# A nanobody against the helical face of a VapC toxin

The nanobody covered a mostly helical surface of its target, a VapC family toxin from a type II toxin-antitoxin system in the TACK group of archaea. Hydrophobic and charged side chains lay side by side across this surface. All structures and binding effects described here were predicted by a model, and none should be taken as an experimental result.

Target sequence: MLFDTRYFWAVFTTKNPEQLSKLRSILDESKNAFASTVSLYEIYKLTLSDEDRTVADLRVDSVKKEFTIVDVDPEIAEEGARISHRVKVPMADALIMATARKLRVPCATDDPHFTEVKRVWI

Starting nanobody: QVQLQESGGGLVQAGGSLRLSCAASGSTDEININGWYRQAPGKQRELVAVINDDNTYYADSVKGRFTISRDNAKNTVYLQMDSLRPEDTAVYYCNAMDAVLAIPKYWGQGTQVTVSS

Folding the sequences together gives this model.
Amino acid sequence: MLFDTRYFWAVFTTKNPEQLSKLRSILDESKNAFASTVSLYEIYKLTLSDEDRTVADLRVDSVKKEFTIVDVDPEIAEEGARISHRVKVPMADALIMATARKLRVPCATDDPHFTEVKRVWI
Amino acid sequence: QVQLQESGGGLVQAGGSLRLSCAASGSTDEININGWYRQAPGKQRELVAVINDDNTYYADSVKGRFTISRDNAKNTVYLQMDSLRPEDTAVYYCNAMDAVLAIPKYWGQGTQVTVSS
């Protein structure tokens, strides 16, 4: 399963114990947990804005430790551009969807605009 | 489930040193990540240091002056604070984090550190 940036951000920021428990169960039920390097960029950037570099380093290192990280290669970049053209989503979302399509895995997200992939709602 | 007790705070002159301790008790089997945070009056709580097994993380403002360590036999985490400055004055909180994605779960009551010039 490829985990969207919104999954990680929900885990890091939720104050609702029931939501956190659901998010944890989705990860625990996944046999292969993937994340895009695009999500590492977004987590780091958002955390620098909301917290500081120390928290950003900690969060990103935690994702790298627990997830298989997938780079944006030329194939993913080109497919991401085609997705962005068809569904008019931001570049990051298009690249994340393109990554899930290349891996042939569902995507964990709460974003209804993730129409180009099979979704596991968070 | 997990209780955290800070100690070692107090009043110290600028340039001085303090060692904070955080003793953990209860159901500690799930906890392998510990942190120190601080909150100065009128400011937001900020991360100071984290220890995860042998990996350590420090705020830029304390790098080279503060050292986090853990004694697993005592279930105790330490913060050695050297070359203290007036701007280090704050209430210091220890915490324990979930091993997965390093999410804060448990907090201590805090200990006051006051650095006078």

Residues are numbered sequentially along each chain, not by an antibody scheme. At the start, the binder's CDR2 region lay along the target helix carrying T54, L58, D61 and K65. CDR3 reached a hydrophobic patch formed by target V11, F12, V63 and F67, and made a salt bridge to target R24. Each mutant was built on, and compared with, the best design up to that point, called the parent sequence.

## CDR2 along the target helix

The mutant Y58->F ranked about the same as the parent sequence, which was retained. Binder Y58 had hydrogen-bonded to target T54 through its backbone, and phenylalanine made the same bond. The replacement removed only the hydroxyl from the ring, so that group appeared to contribute little.

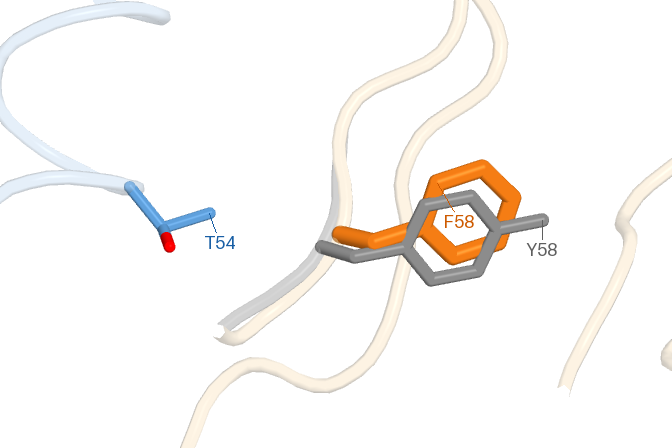
Y58->F is shown beside target T54, with the old side chain in gray, the new one in orange and the target in blue. Here and below, any dashes link polar atoms that lie close in one sampled model; the text goes by what most predictions agree on, which may be fewer bonds.

With N52->V/A59->V, the nanobody was far less likely to bind, by the model. Binder N52 had only grazed target K65, and A59 had been at the edge of contact with target T54. The mutant could not be placed reliably on the target. Valine branches close to the backbone and may have been awkward at either site, but the effects of the two replacements could not be separated.

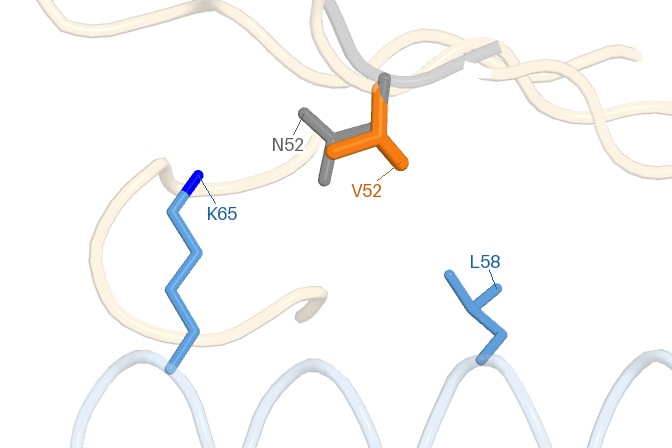
The N52->V replacement is shown with target L58 and K65.

## CDR3 at the arginine and the hydrophobic patch

D98->W ranked lower than the parent sequence. Binder D98 had formed the salt bridge with target R24, and with tryptophan there the model found no dependable arrangement of the complex. An indole ring can stack against arginine, but it offers no negative charge and needs much more room than aspartate.

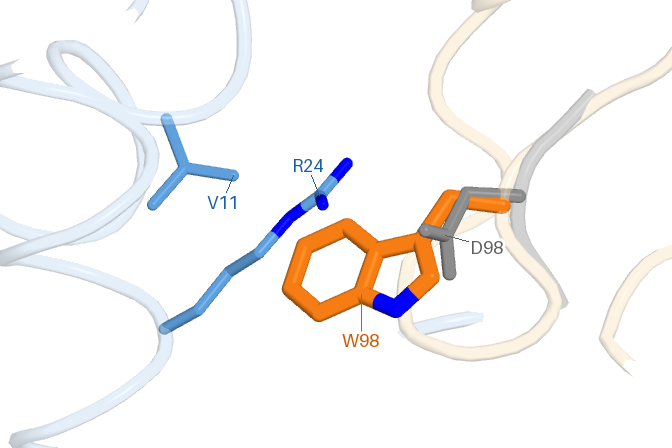
D98->W is shown with target V11 and R24.

Making L101->N left the binder much less likely to bind, by the model. Binder L101 had nestled against target V11, F12, V63 and F67, whereas the asparagine mutant had no well-defined position on the target. The two side chains are similar in size, so polarity was the likely cause. An amide pays a price for leaving water, and these nonpolar side chains could not repay it with hydrogen bonds.

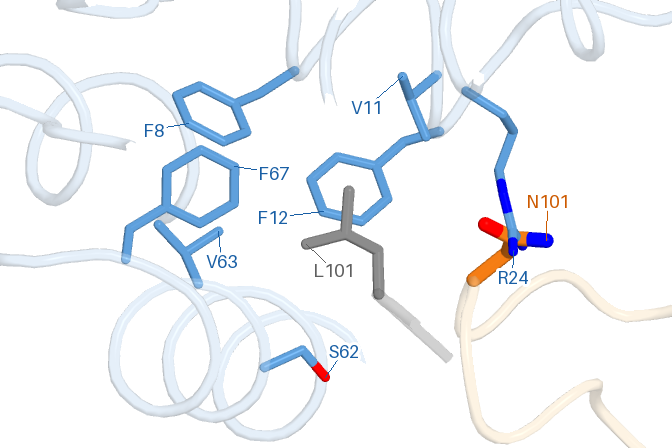
L101->N is laid onto the earlier design's pose, among target F8, V11, F12, R24, S62, V63 and F67.

D98->N also ranked far lower. Asparagine has nearly the shape of the aspartate that had paired with target R24, but it is neutral, and the placement of the binder again became uncertain. Because so little else had changed, this mutant suggested that the charge itself mattered.

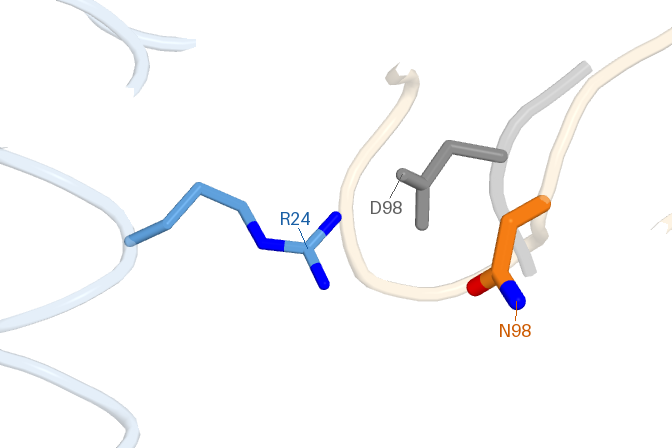
D98->N is laid onto the earlier design's pose, next to target R24.

## The flanks of CDR2

The double mutant N52->Y/D53->G ranked higher and became the parent sequence. Where binder N52 had hardly reached target K65, Y52 lay against both S62 and K65 of the target. Binder D53 had formed a salt bridge with K65, while G53 made no lasting contact.

A tyrosine ring can cover the long aliphatic stem of a lysine, and glycine may have let the loop turn more easily. Neither replacement was tested alone, so the gain belonged to the pair. Together they showed that the design could do without this particular salt bridge.

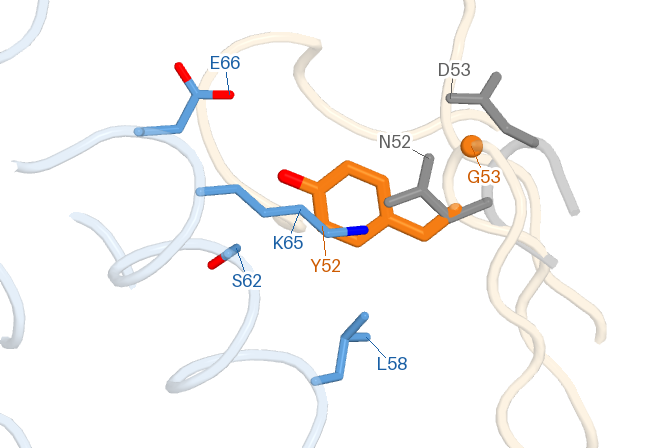
N52->Y/D53->G is shown with target L58, S62, K65 and E66.

A59->E ranked far below the new parent sequence. Binder A59 had made only a glancing contact with target T54, yet with glutamate the model no longer settled on a bound arrangement. The larger side chain may have crowded this edge of the interface, and its charge may also have been unwelcome near target D52. A position with little contact evidently need not be free to vary.

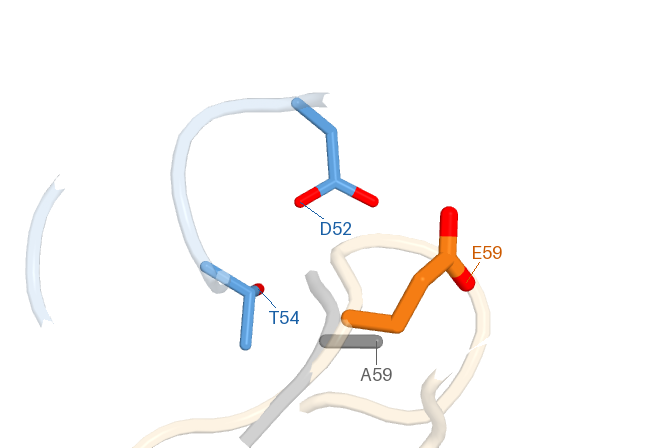
A59->E is shown near target D52 and T54.

## The side of CDR3

By the model, I103->V was more likely to bind, and it was carried forward. In the parent sequence, binder I103 had rested on target V11, F12 and L20, and valine touched the same residues. The replacement kept a branched, nonpolar side chain while removing one carbon. A more comfortable fit was possible, but the unchanged contacts did not explain the gain.

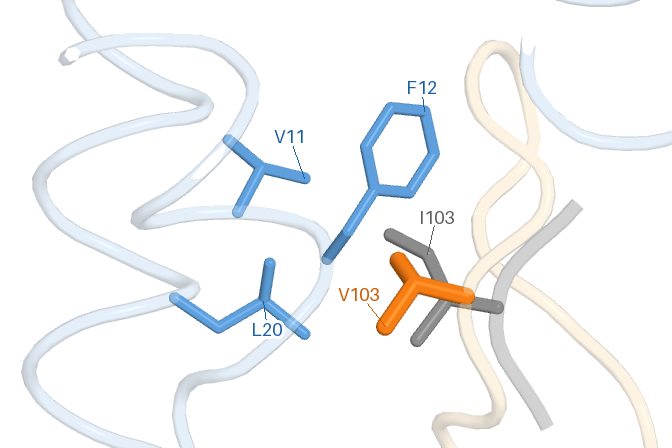
I103->V is shown against target V11, F12 and L20.

## The strands on either side of the CDR2 turn

The combination V50->I/A59->D ranked much lower. Binder V50 had sat against target L58, with A59 just brushing target T54, and the mutant gave no trustworthy complex. Isoleucine might have overfilled the space beside L58. However, aspartate added bulk and negative charge at position 59, as glutamate had, so the loss could not be assigned to V50->I.

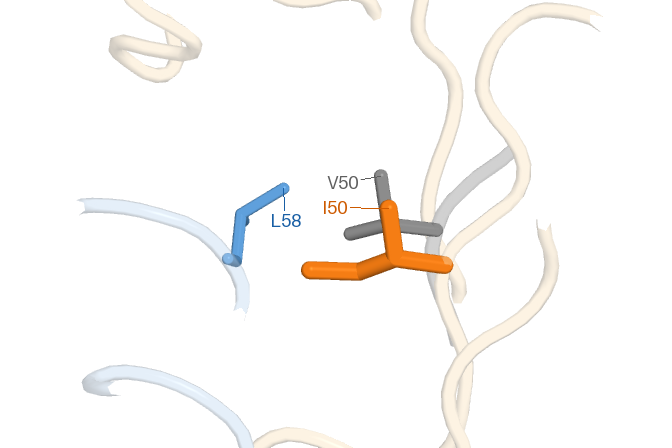
The V50->I replacement is shown beside target L58.

Y58->L was far less likely to bind, by the model. The backbone hydrogen bond from binder Y58 to target T54 disappeared, and the leucine had no consistent contact with the target. The changes extended into CDR3. Binder D98 lost its close packing against target R24, A102 lost a backbone hydrogen bond to target S62, and V103 moved off target L20.

Since phenylalanine had been tolerated here, the ring may have supported the local structure that presented the backbone to T54. Leucine, though also hydrophobic, apparently could not do the same.

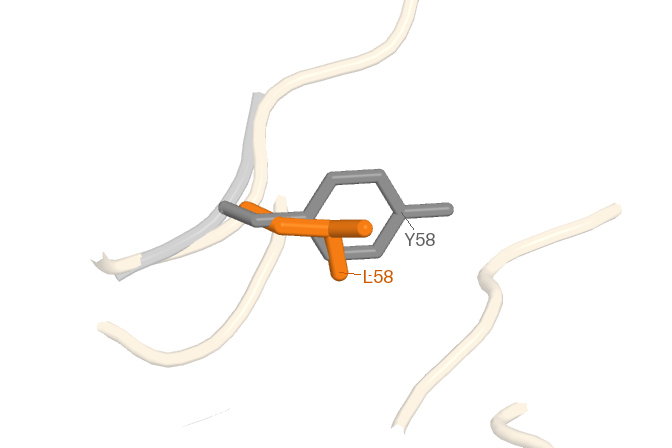
Y58->L is shown with the old binder laid onto the new pose and no target residue close enough to be drawn.

## The tip of CDR3 and its neighbors

L101->F ranked above the parent sequence and took its place. Leucine had contacted target V11, F12, V63 and F67. Binder F101 kept V11, F12 and F67, gave up V63, and reached target Y7, F8, R24 and L27 as well. The broad ring probably filled this aromatic-rich patch more completely. Along with the asparagine mutant, this suggested that the site favored a large nonpolar surface.

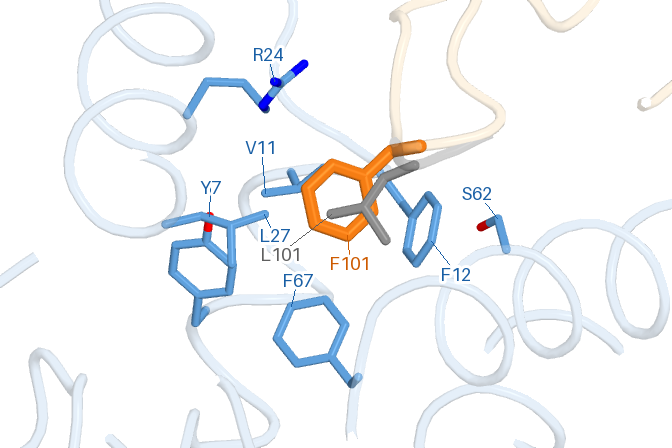
L101->F is shown among target Y7, V11, F12, R24, L27, S62 and F67.

D98->W, made this time in the F101 background, ranked far lower. Binder D98 had both leaned against target R24 and formed a salt bridge with it. Tryptophan once more left the binding arrangement unresolved, so the wider contacts of F101 apparently did not make up for losing the aspartate.

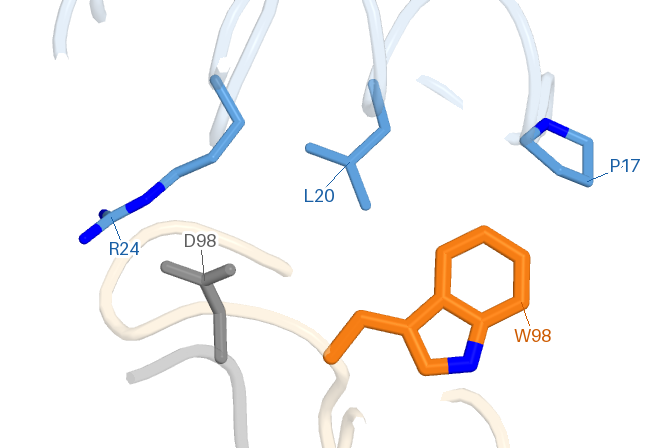
D98->W is shown with target P17, L20 and R24.

For A102->M, the model judged binding much less likely. Methionine touched target L58, as binder A102 had, but the neighboring F101 lost its contact with target Y7. The longer side chain thus found no new partner, and it may have pushed the loop enough to disturb the seating of the ring.

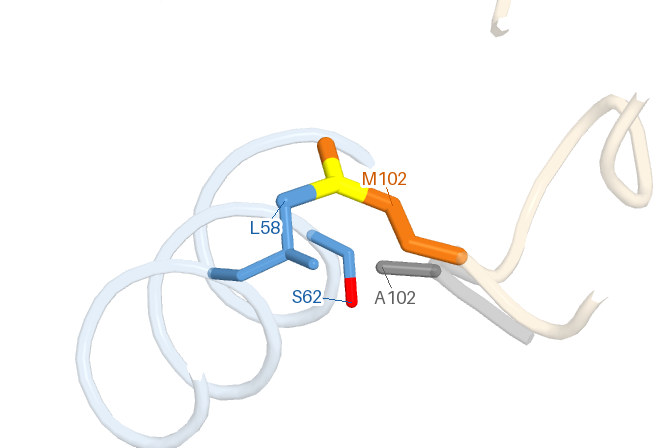
A102->M is shown with target L58 and S62.

The mutant V100->L ranked well below the parent sequence, by a large margin. Binder V100 had lain against target R24 and E66, and leucine kept both while also reaching target L27. The contacts did not account for the loss. Valine's compact, branched shape may have suited the loop better; in any case, touching more of the target did not ensure a higher rank.

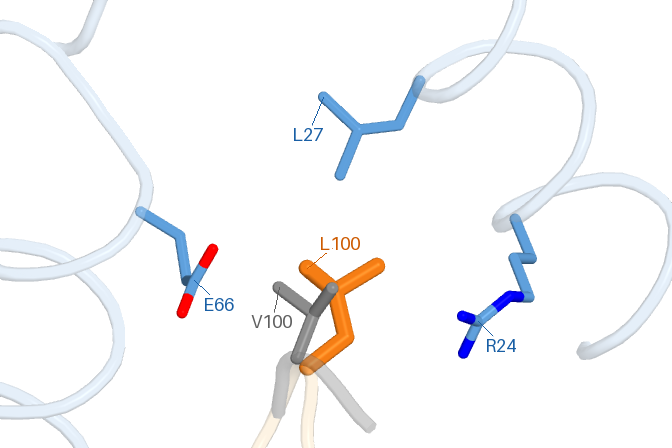
V100->L is shown with target R24, L27 and E66.

## The aromatic residues of CDR2

Y52->D/Y57->L made binding far less likely, by the model. Binder Y52 had covered target S62 and K65, and the aspartate exchanged that packing for a salt bridge with K65. Binder Y57 had lain across target D57, L58 and D61, hydrogen-bonding to D61. Leucine instead touched target T54, D57 and L58, and no longer engaged D61.

Elsewhere, binder L47 gained contact with target T54, and binder M97 with target L58. The backbone bond from binder Y58 to T54 was lost, as was the packing of binder D98 against target R24. The new contacts seemingly did not compensate for the two rings, although the share of each replacement remained unknown.

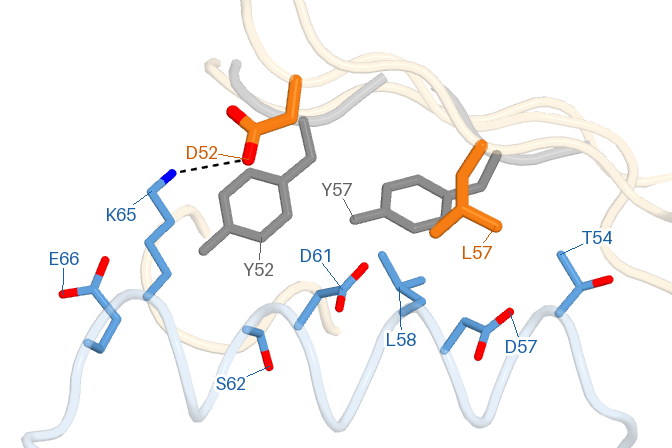
Y52->D/Y57->L is shown along target T54, D57, L58, D61, S62, K65 and E66.

A much lower rank followed Y58->H. Histidine kept only a faint contact with target T54, where binder Y58 had made its backbone hydrogen bond, and binder F101 lost touch with target Y7. Histidine is aromatic, but smaller and more polar than phenylalanine. The replacements at this position together suggested that a six-membered ring was needed to hold the backbone in place.

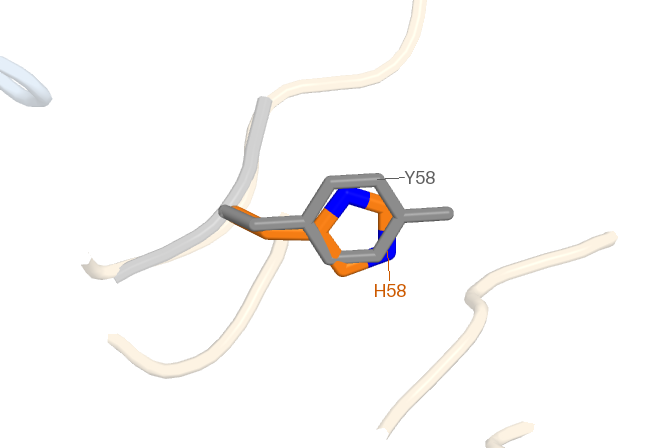
Y58->H is shown with no target residue near enough to be drawn.

## Contacts with target L58 and R24

V50->I/D98->E ranked far lower than the parent sequence. Binder V50 had contacted target L58 and D98 had paired with target R24, but the mutant could not be positioned with any certainty. Each replacement added one carbon while preserving the chemistry. Glutamate may have carried the charge too far, or isoleucine may have crowded L58. Neither was tested alone, so the cause stayed open.

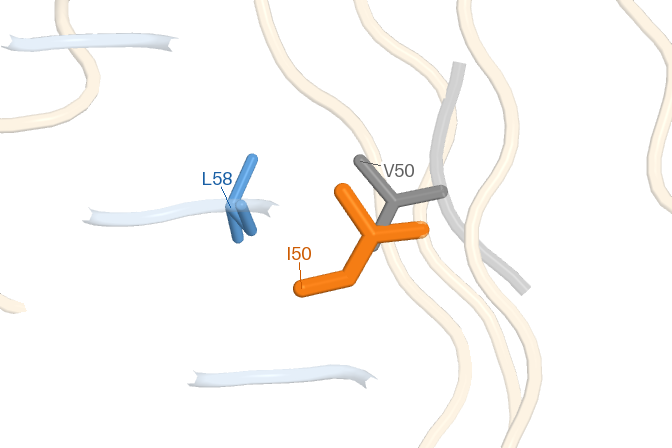
The V50->I replacement is drawn next to target L58.

## The assembled interface

The best design overall carried N52->Y/D53->G/L101->F/I103->V. It ranked far higher than the starting nanobody, and its interface was predicted with confidence.

Final nanobody: QVQLQESGGGLVQAGGSLRLSCAASGSTDEININGWYRQAPGKQRELVAVIYGDNTYYADSVKGRFTISRDNAKNTVYLQMDSLRPEDTAVYYCNAMDAVFAVPKYWGQGTQVTVSS

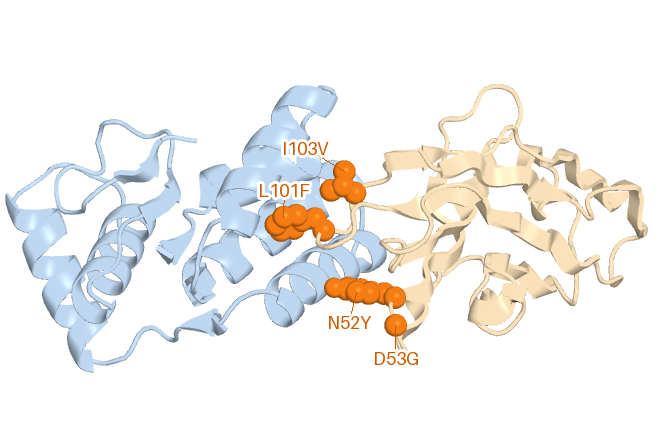
The whole final complex is shown with the target in pale blue, the binder in pale orange and the side chains that differ from the start as orange spheres.

## What this target wants from a binder

In CDR3, the predictions favored phenylalanine at binder position 101, set into the patch formed by target Y7, F8, V11, F12, R24, L27 and F67. They favored aspartate at 98 to pair with target R24, and compact nonpolar residues around the ring: V100 against target R24 and E66, A102 against target L58, and V103 against target V11 and F12.

In CDR2, they favored binder Y52 over target S62 and K65, together with G53. The binder also retained V50 against target L58, and Y57 across target D57, L58 and D61 with a hydrogen bond to D61, though neither was varied alone. Binder position 58 accepted tyrosine or phenylalanine, both of which preserved the backbone bond to target T54, and position 59 fared best as alanine.

The predictions argued against a polar side chain at binder position 101, loss of the charge at 98, longer side chains at 100 and 102, leucine or histidine at 58, and a larger, acidic residue at 59.